# Tuning a minibinder against a phage XkdN-like protein

The target is a phage XkdN-like protein from Bacillota.

Target sequence: MSKKTKATLAEIIARKKQGEMDKLSVKYYDSEVLGTSIEVRKIPLKKFMSLVEDMEDEGDAVEGLDSMNKLIFEVCPMFREDTKEAMEIYGVKEPTDLPSAILEEQMNEMKDIVEIANTFYGLDKIEADIKKG

Starting binder: SHEKLVEQLREELKKLGASEEEIEEAVRKFLEEVKKVKNPFLAFVQYLYIYFTIVKEVREELEARQ

Predicted structure:
């Protein structure tokens, strides 16, 4: 039987392994605060959902902000570069506090970044329909 | 859930020196905006956005008055 008429499960699995490790999806957020584009990278869905769930589990503003910072730190490589120097300049004790500090606590931009990160999973189409409702 | 955020909103605004009337108006605004949130998956992200936006607005209003 010819594999060329239909993809086999083995072939699909091989493509997934290669794509999973090879090309991360990338999108860009145009930050007004920074006057530059911020790279947002796709992370594994389970990791993304775990970070979102951690945010909800706390249910309070301070821990929720901390969890949002951790999520942004994970999906935006820019905030993981030169962290020791950045921490000193921005006066933060943890590198995961850098996103809100660098973005000058502009929650609209932090929210927008999380929403972009969410679009990698096809969930934004459902969100848009619900939001309009 | 957002009930804890309402409690924290009251406490934070009290620390900022807002009057009882200003605090209750901010709480009404928070609850009104939360009703507009329809996406259950990222609902808490939207709640945090609303919370910190209101805190920032009240802080700026208080600073502008004095």
């Amino acid at each position: 039987m010819s594999k060329k008429t239909k993809a086999t499960l083995a072939e699909i699995i091989a493509r997934k392994k290669q794509g999973e490790m090879d090309k991360l999806s990338v999108k860009y957020y145009d930050s007004e605060v920074l006057g530059t584009s911020i790279e947002v990278r796709k992370i594994p869905l389970k990791k993304f959902m775990s970070l979102v769930e951690d945010m909800e589990d706390e249910g309070d503003a301070v821990e929720g902000l901390d969890s949002m910072n951790k999520l942004i730190f994970e999906v935006c490589p820019m905030f993981r570069e030169d962290t020791k120097e950045a921490m000193e300049i921005y006066g933060v004790k943890e590198p995961t506090d850098l996103p809100s500090a660098i973005l000058e606590e502009q929650m609209n931009e932090m929210k927008d970044i999380v929403e972009i990160a969410n679009t990698f999973y096809g969930l934004d189409k459902i969100e848009a329909d619900i939001k309009k409702g | 859930s957002h009930e804890k955020l309402v409690e924290q909103l009251r406490e934070e605004l009290k620390k900022l020196g807002a009057s009882e009337e200003e605090i209750e108006e901010a709480v009404r605004k928070f609850l009104e905006e939360v009703k507009k949130v329809k996406n259950p998956f990222l609902a808490f992200v939207q709640y945090l956005y609303i919370y910190f936006t209101i805190v920032k607005e009240v802080r700026e209003e208080l600073e502008a008055r004095q």

All structures and binding effects here are computed predictions that experiments would still have to confirm.

## Along the binder's helix 3

Problem: In helix 3, F44 rests against target M55, E56 and G59, and L48 against target M55, A61, G64 and M68. What does F44M+L48N do?

Solution: The mutant ranks far worse, and its placement becomes uncertain. Polar asparagine probably suits the methionine-lined patch poorly, though either change could be responsible.

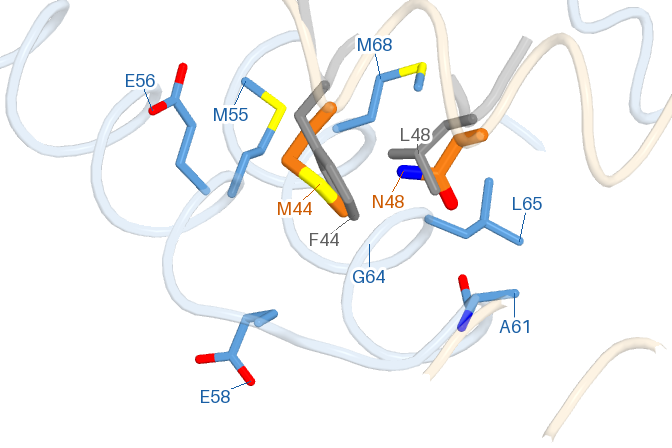
F44M+L48N near target M55, E56, A61 and M68, with old side chains gray, new ones orange and target residues blue. Throughout, dashed lines are the polar contacts of just the one model drawn; a bond that most other predictions lack is treated as absent in the text.

Problem: Binder Y49 lies against target M107, N108 and K111. How does Y49L fare?

Solution: It ranks worse. With no reliable docked structure, the cause stays unclear.

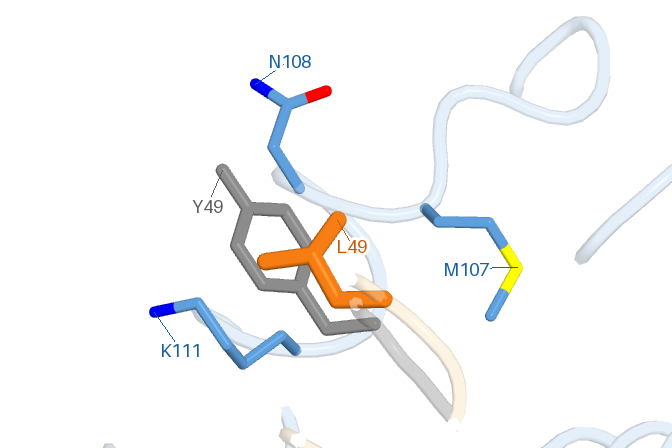
Y49L beside target M107, N108 and K111.

Problem: Y49 has those same partners, while T53, a turn along helix 3, has no stable one. What about Y49V+T53N?

Solution: This pair ranks better and becomes the working design. V49 keeps target M107 and K111, and N53 hydrogen-bonds to target N108, although binder Q46 loses its bond to target E115. Valine may leave room for the asparagine, but their contributions cannot be separated.

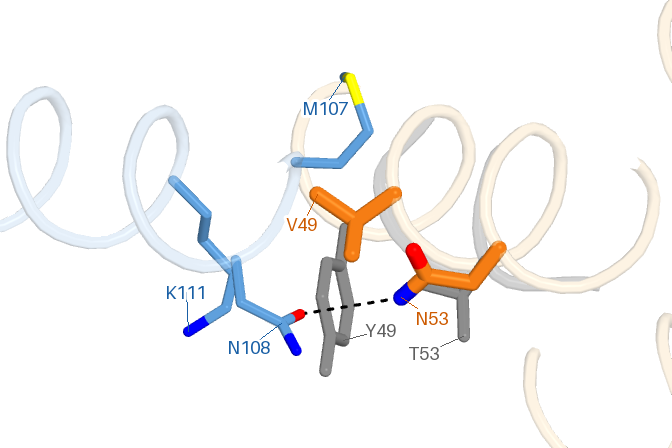
Y49V+T53N with target M107, N108 and K111.

## Around the target's loops

Problem: K4, in binder helix 1, touches target G59 and D60. Does K4H matter?

Solution: The ranking hardly moves, so K4 stays. Histidine keeps both contacts and hydrogen-bonds to D60, apparently a fair substitute.

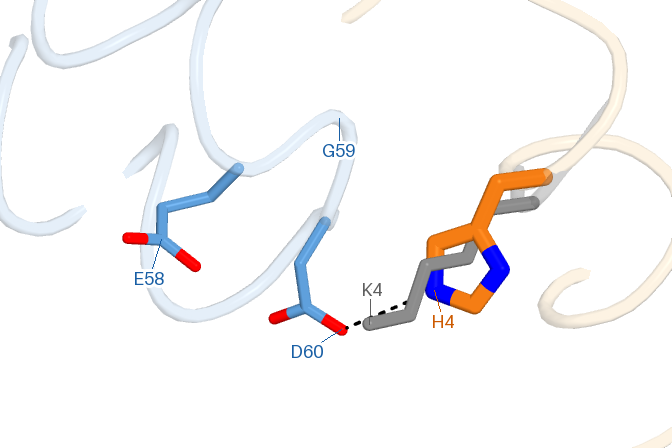
K4H beside target G59 and D60.

Problem: Binder F44 covers target M55, E56 and G59. What happens with F44P?

Solution: The mutant ranks worse. Proline reaches target V52, M55 and E56 but not G59, and binder K4 and F41 also shed contacts. Losing the broad ring probably hurts, and proline may strain the helix.

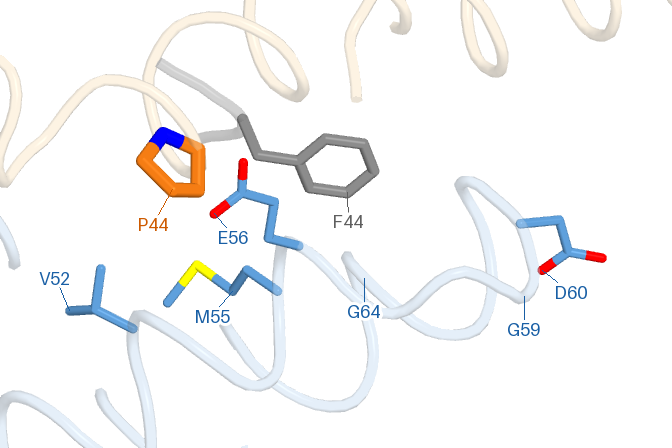
F44P among target V52, M55, E56 and G59.

Problem: Binder K56, farther along helix 3, only grazes target Q106. What does K56R bring?

Solution: A better ranking, and R56 joins the working design. It hydrogen-bonds to the backbone of target E105, likely helped by arginine's reach and broad hydrogen-donating tip.

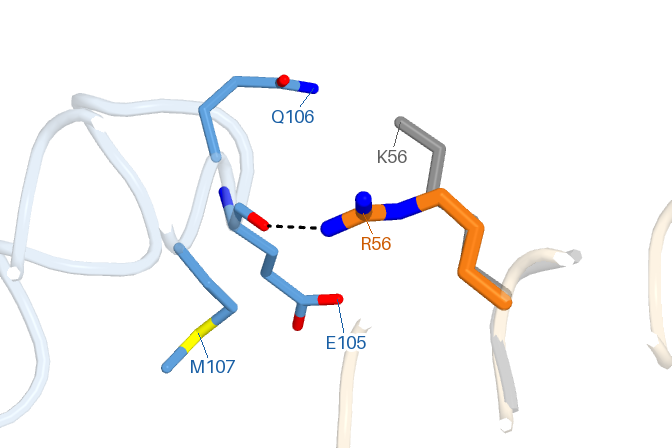
K56R near target E105 and Q106.

Problem: In the working design, K4 touches target G59 and forms a salt bridge with target D60. How does K4Q compare?

Solution: It ranks far worse. Glutamine keeps G59 but lets go of D60, and a new contact between binder L42 and target V114 does not compensate. Since histidine was tolerated, engaging D60 may matter more than a full positive charge.

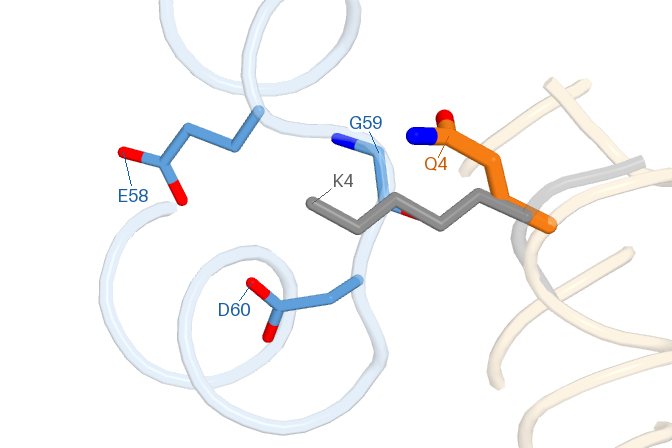
K4Q beside target G59 and D60.

Problem: Binder R56 bonds to the backbone of target E105. What follows from R56Q?

Solution: The ranking gets worse. Glutamine finds no lasting partner, probably because it is too short to reach this loop.

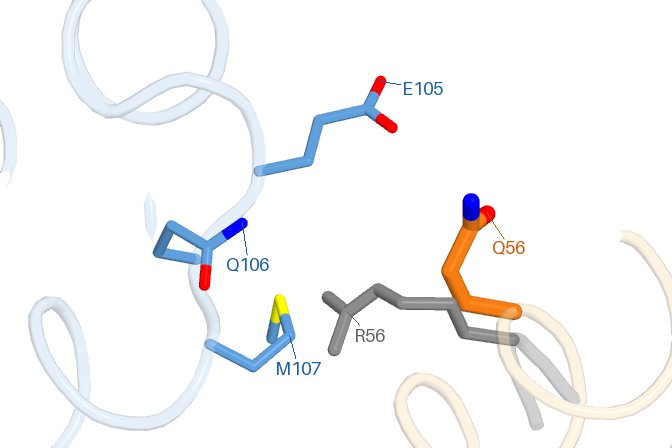
R56Q near target E105 and Q106.

## The methionine-rich surface

Problem: Binder K4 pairs with target D60, V45 touches target M55 and K111, and F52 meets target A61, L65 and M107. What about K4R+V45L+F52Y?

Solution: The mutant ranks better, and all three changes carry forward. R4 stays by target G59 and D60, without a salt bridge in this model. L45 additionally reaches target M68 and V114, while Y52 keeps the ring's contacts and hydrogen-bonds to the A61 backbone. Fuller packing and the added bond are both plausible contributors.

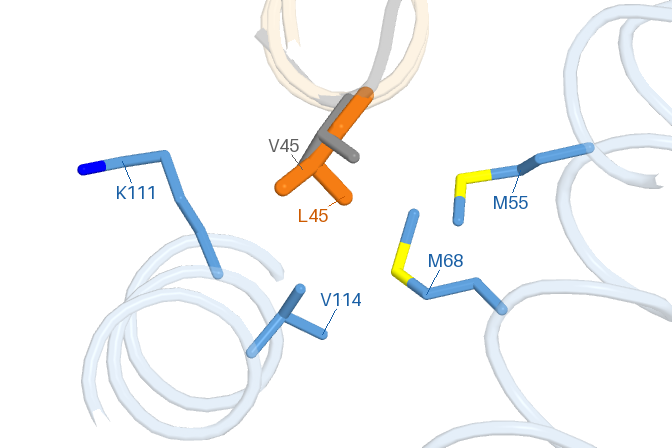
V45L among target M55, M68, K111 and V114.

Problem: Binder F44 still sits against target M55, E56 and G59. How does F44M do alone?

Solution: It ranks far worse. Methionine loses target M55 and the binder shifts, suggesting that a flexible chain cannot seat it as the flat ring does.

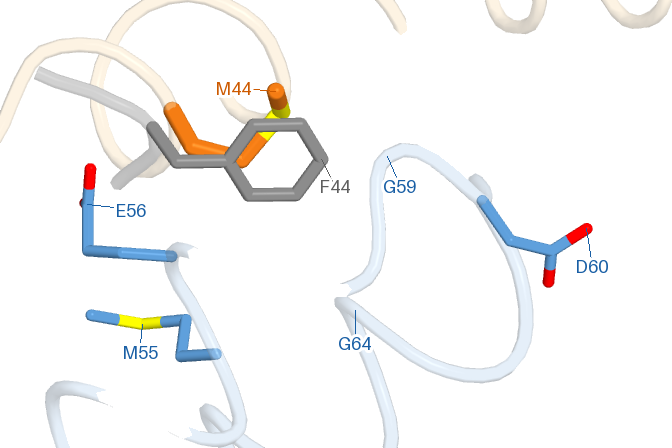
F44M near target M55, E56 and G59.

Problem: Q8, in helix 1, hydrogen-bonds to target D60 and the A61 backbone, while L45 contacts target M55, M68, K111 and V114. What does Q8N+L45I do?

Solution: This combination ranks worse. N8 keeps the bonds but no longer nestles against D60, and although I45 retains its partners, binder L48 loses target M68. The shorter amide or isoleucine's earlier branch could be loosening the fit.

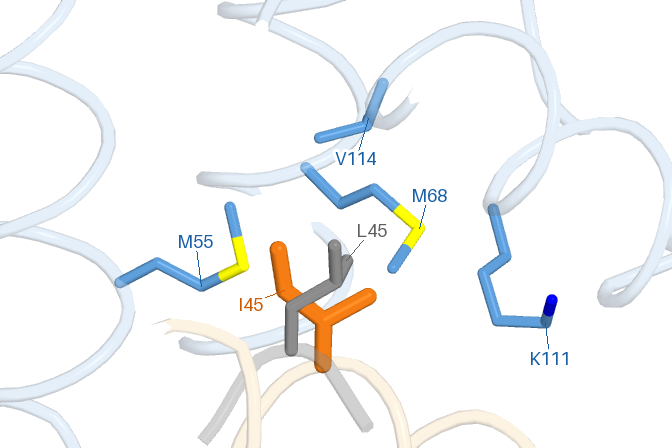
L45I among target M55, M68, K111 and V114.

Problem: Binder L45 occupies that same pocket, and N53 bonds to target N108. How does L45F+N53S fare?

Solution: Far worse than the working design. F45 touches the same residues, but S53 loses the bond and merely brushes target M107. The missing bond may be responsible, or the ring may crowd the pocket.

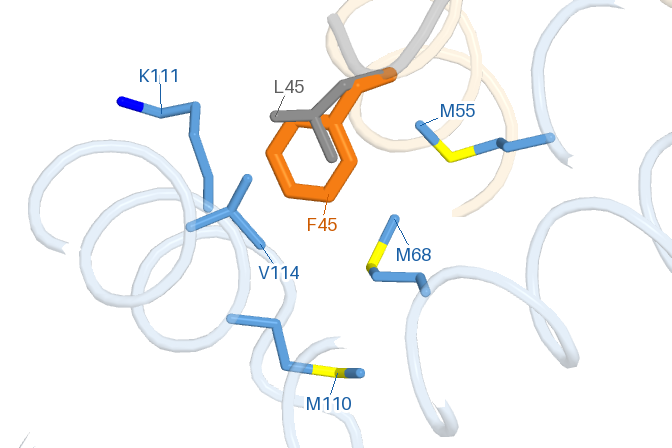
L45F among target M55, M68, K111 and V114.

## Charged neighbors and nonpolar contacts

Problem: Binder Q46, in helix 3, makes only glancing contact with target K111. What comes of Q46D?

Solution: It ranks better, so the working design takes D46. The aspartate forms a salt bridge with K111, which seems to outweigh repulsion from nearby target E115.

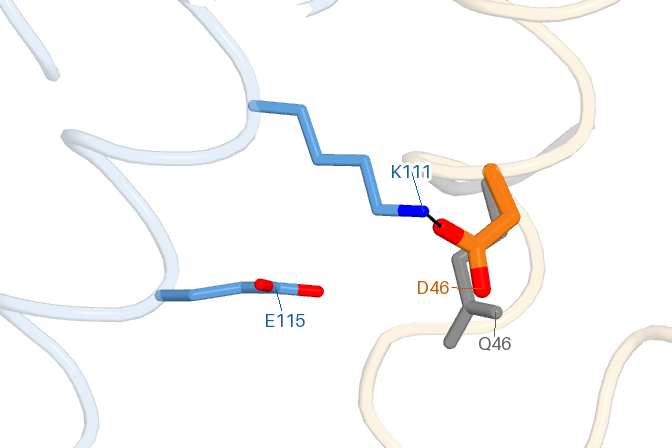
Q46D near target K111 and E115.

Problem: The binder's loop residue K38 has no consistent partner, L48 meets target M55, A61, G64 and M68, and Y52 meets target A61, L65 and M107. What about K38W+L48K+Y52L?

Solution: The mutant ranks far worse and has no dependable placement. Burying lysine's charge and removing tyrosine's ring and hydroxyl are both likely costs, though neither is isolated.

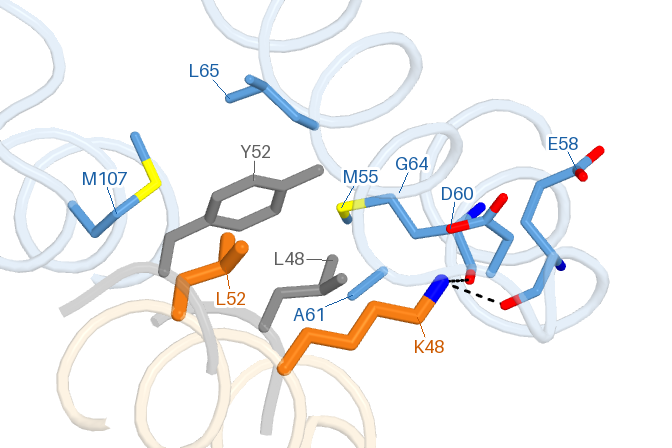
L48K+Y52L near target M55, A61, L65 and M107.

Problem: Binder R4 now forms a salt bridge with target D60, and R56 bonds to the backbone of target E104 and E105. What does R4K+R56K do?

Solution: The two designs rank about level, and the arginines stay. K4 keeps the salt bridge, but K56 just skims target Q106, and binder N39 loses its bond to target E127. The contacts do not explain the tie, which tempers arginine's earlier advantage at 56.

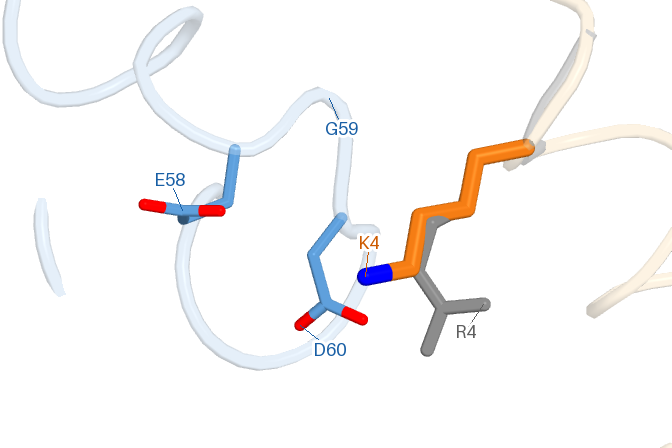
R4K beside target G59 and D60.

Problem: F41, in the binder's loop, lightly touches target V52, L123 and E127, while L45 sits among target M55, M68, K111 and V114. How does F41L+L45H rank?

Solution: Far worse. L41 settles against target M49 and L123, H45 loses K111, and binder R56 loses its bond to target E104. Polar histidine in a largely nonpolar pocket is a likely cause, though F41L may contribute.

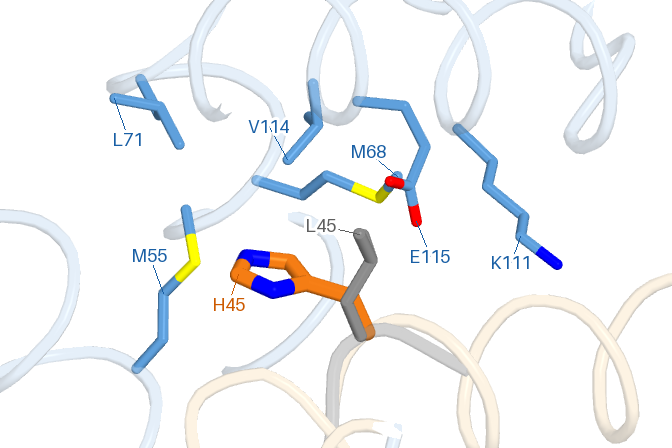
L45H among target M55, M68, K111 and V114.

## What this target wants

The best design carries K4R+V45L+Q46D+Y49V+F52Y+T53N+K56R. It ranks far better than the start, with a confidently predicted interface.

Final binder: SHERLVEQLREELKKLGASEEEIEEAVRKFLEEVKKVKNPFLAFLDYLVIYYNIVREVREELEARQ

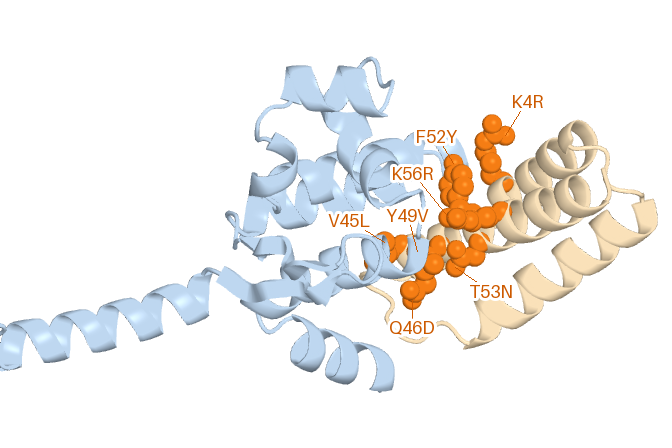
The final complex, with the target pale blue, the binder pale orange and side chains that differ from the start as orange spheres.

The predictions favor a nonpolar face on binder helix 3: phenylalanine at 44 against target M55, leucines at 45 and 48 against target M55 and M68, valine at 49 by target M107, and tyrosine at 52 reaching the target's A61 backbone. Support for the residues at 45, 48, 49, 52 and 53 comes largely from combined changes.

Around that face, they favor matched polar partners: lysine, arginine or histidine at binder position 4 and glutamine at 8 for target D60, aspartate at 46 for target K111, and asparagine at 53 for target N108. Position 56 prefers a long basic side chain, perhaps arginine, near target E105.

The modelling argues against methionine or proline at 44, leucine at 49 and glutamine at 4 or 56, and, less directly, against polar or charged side chains at 45 and 48.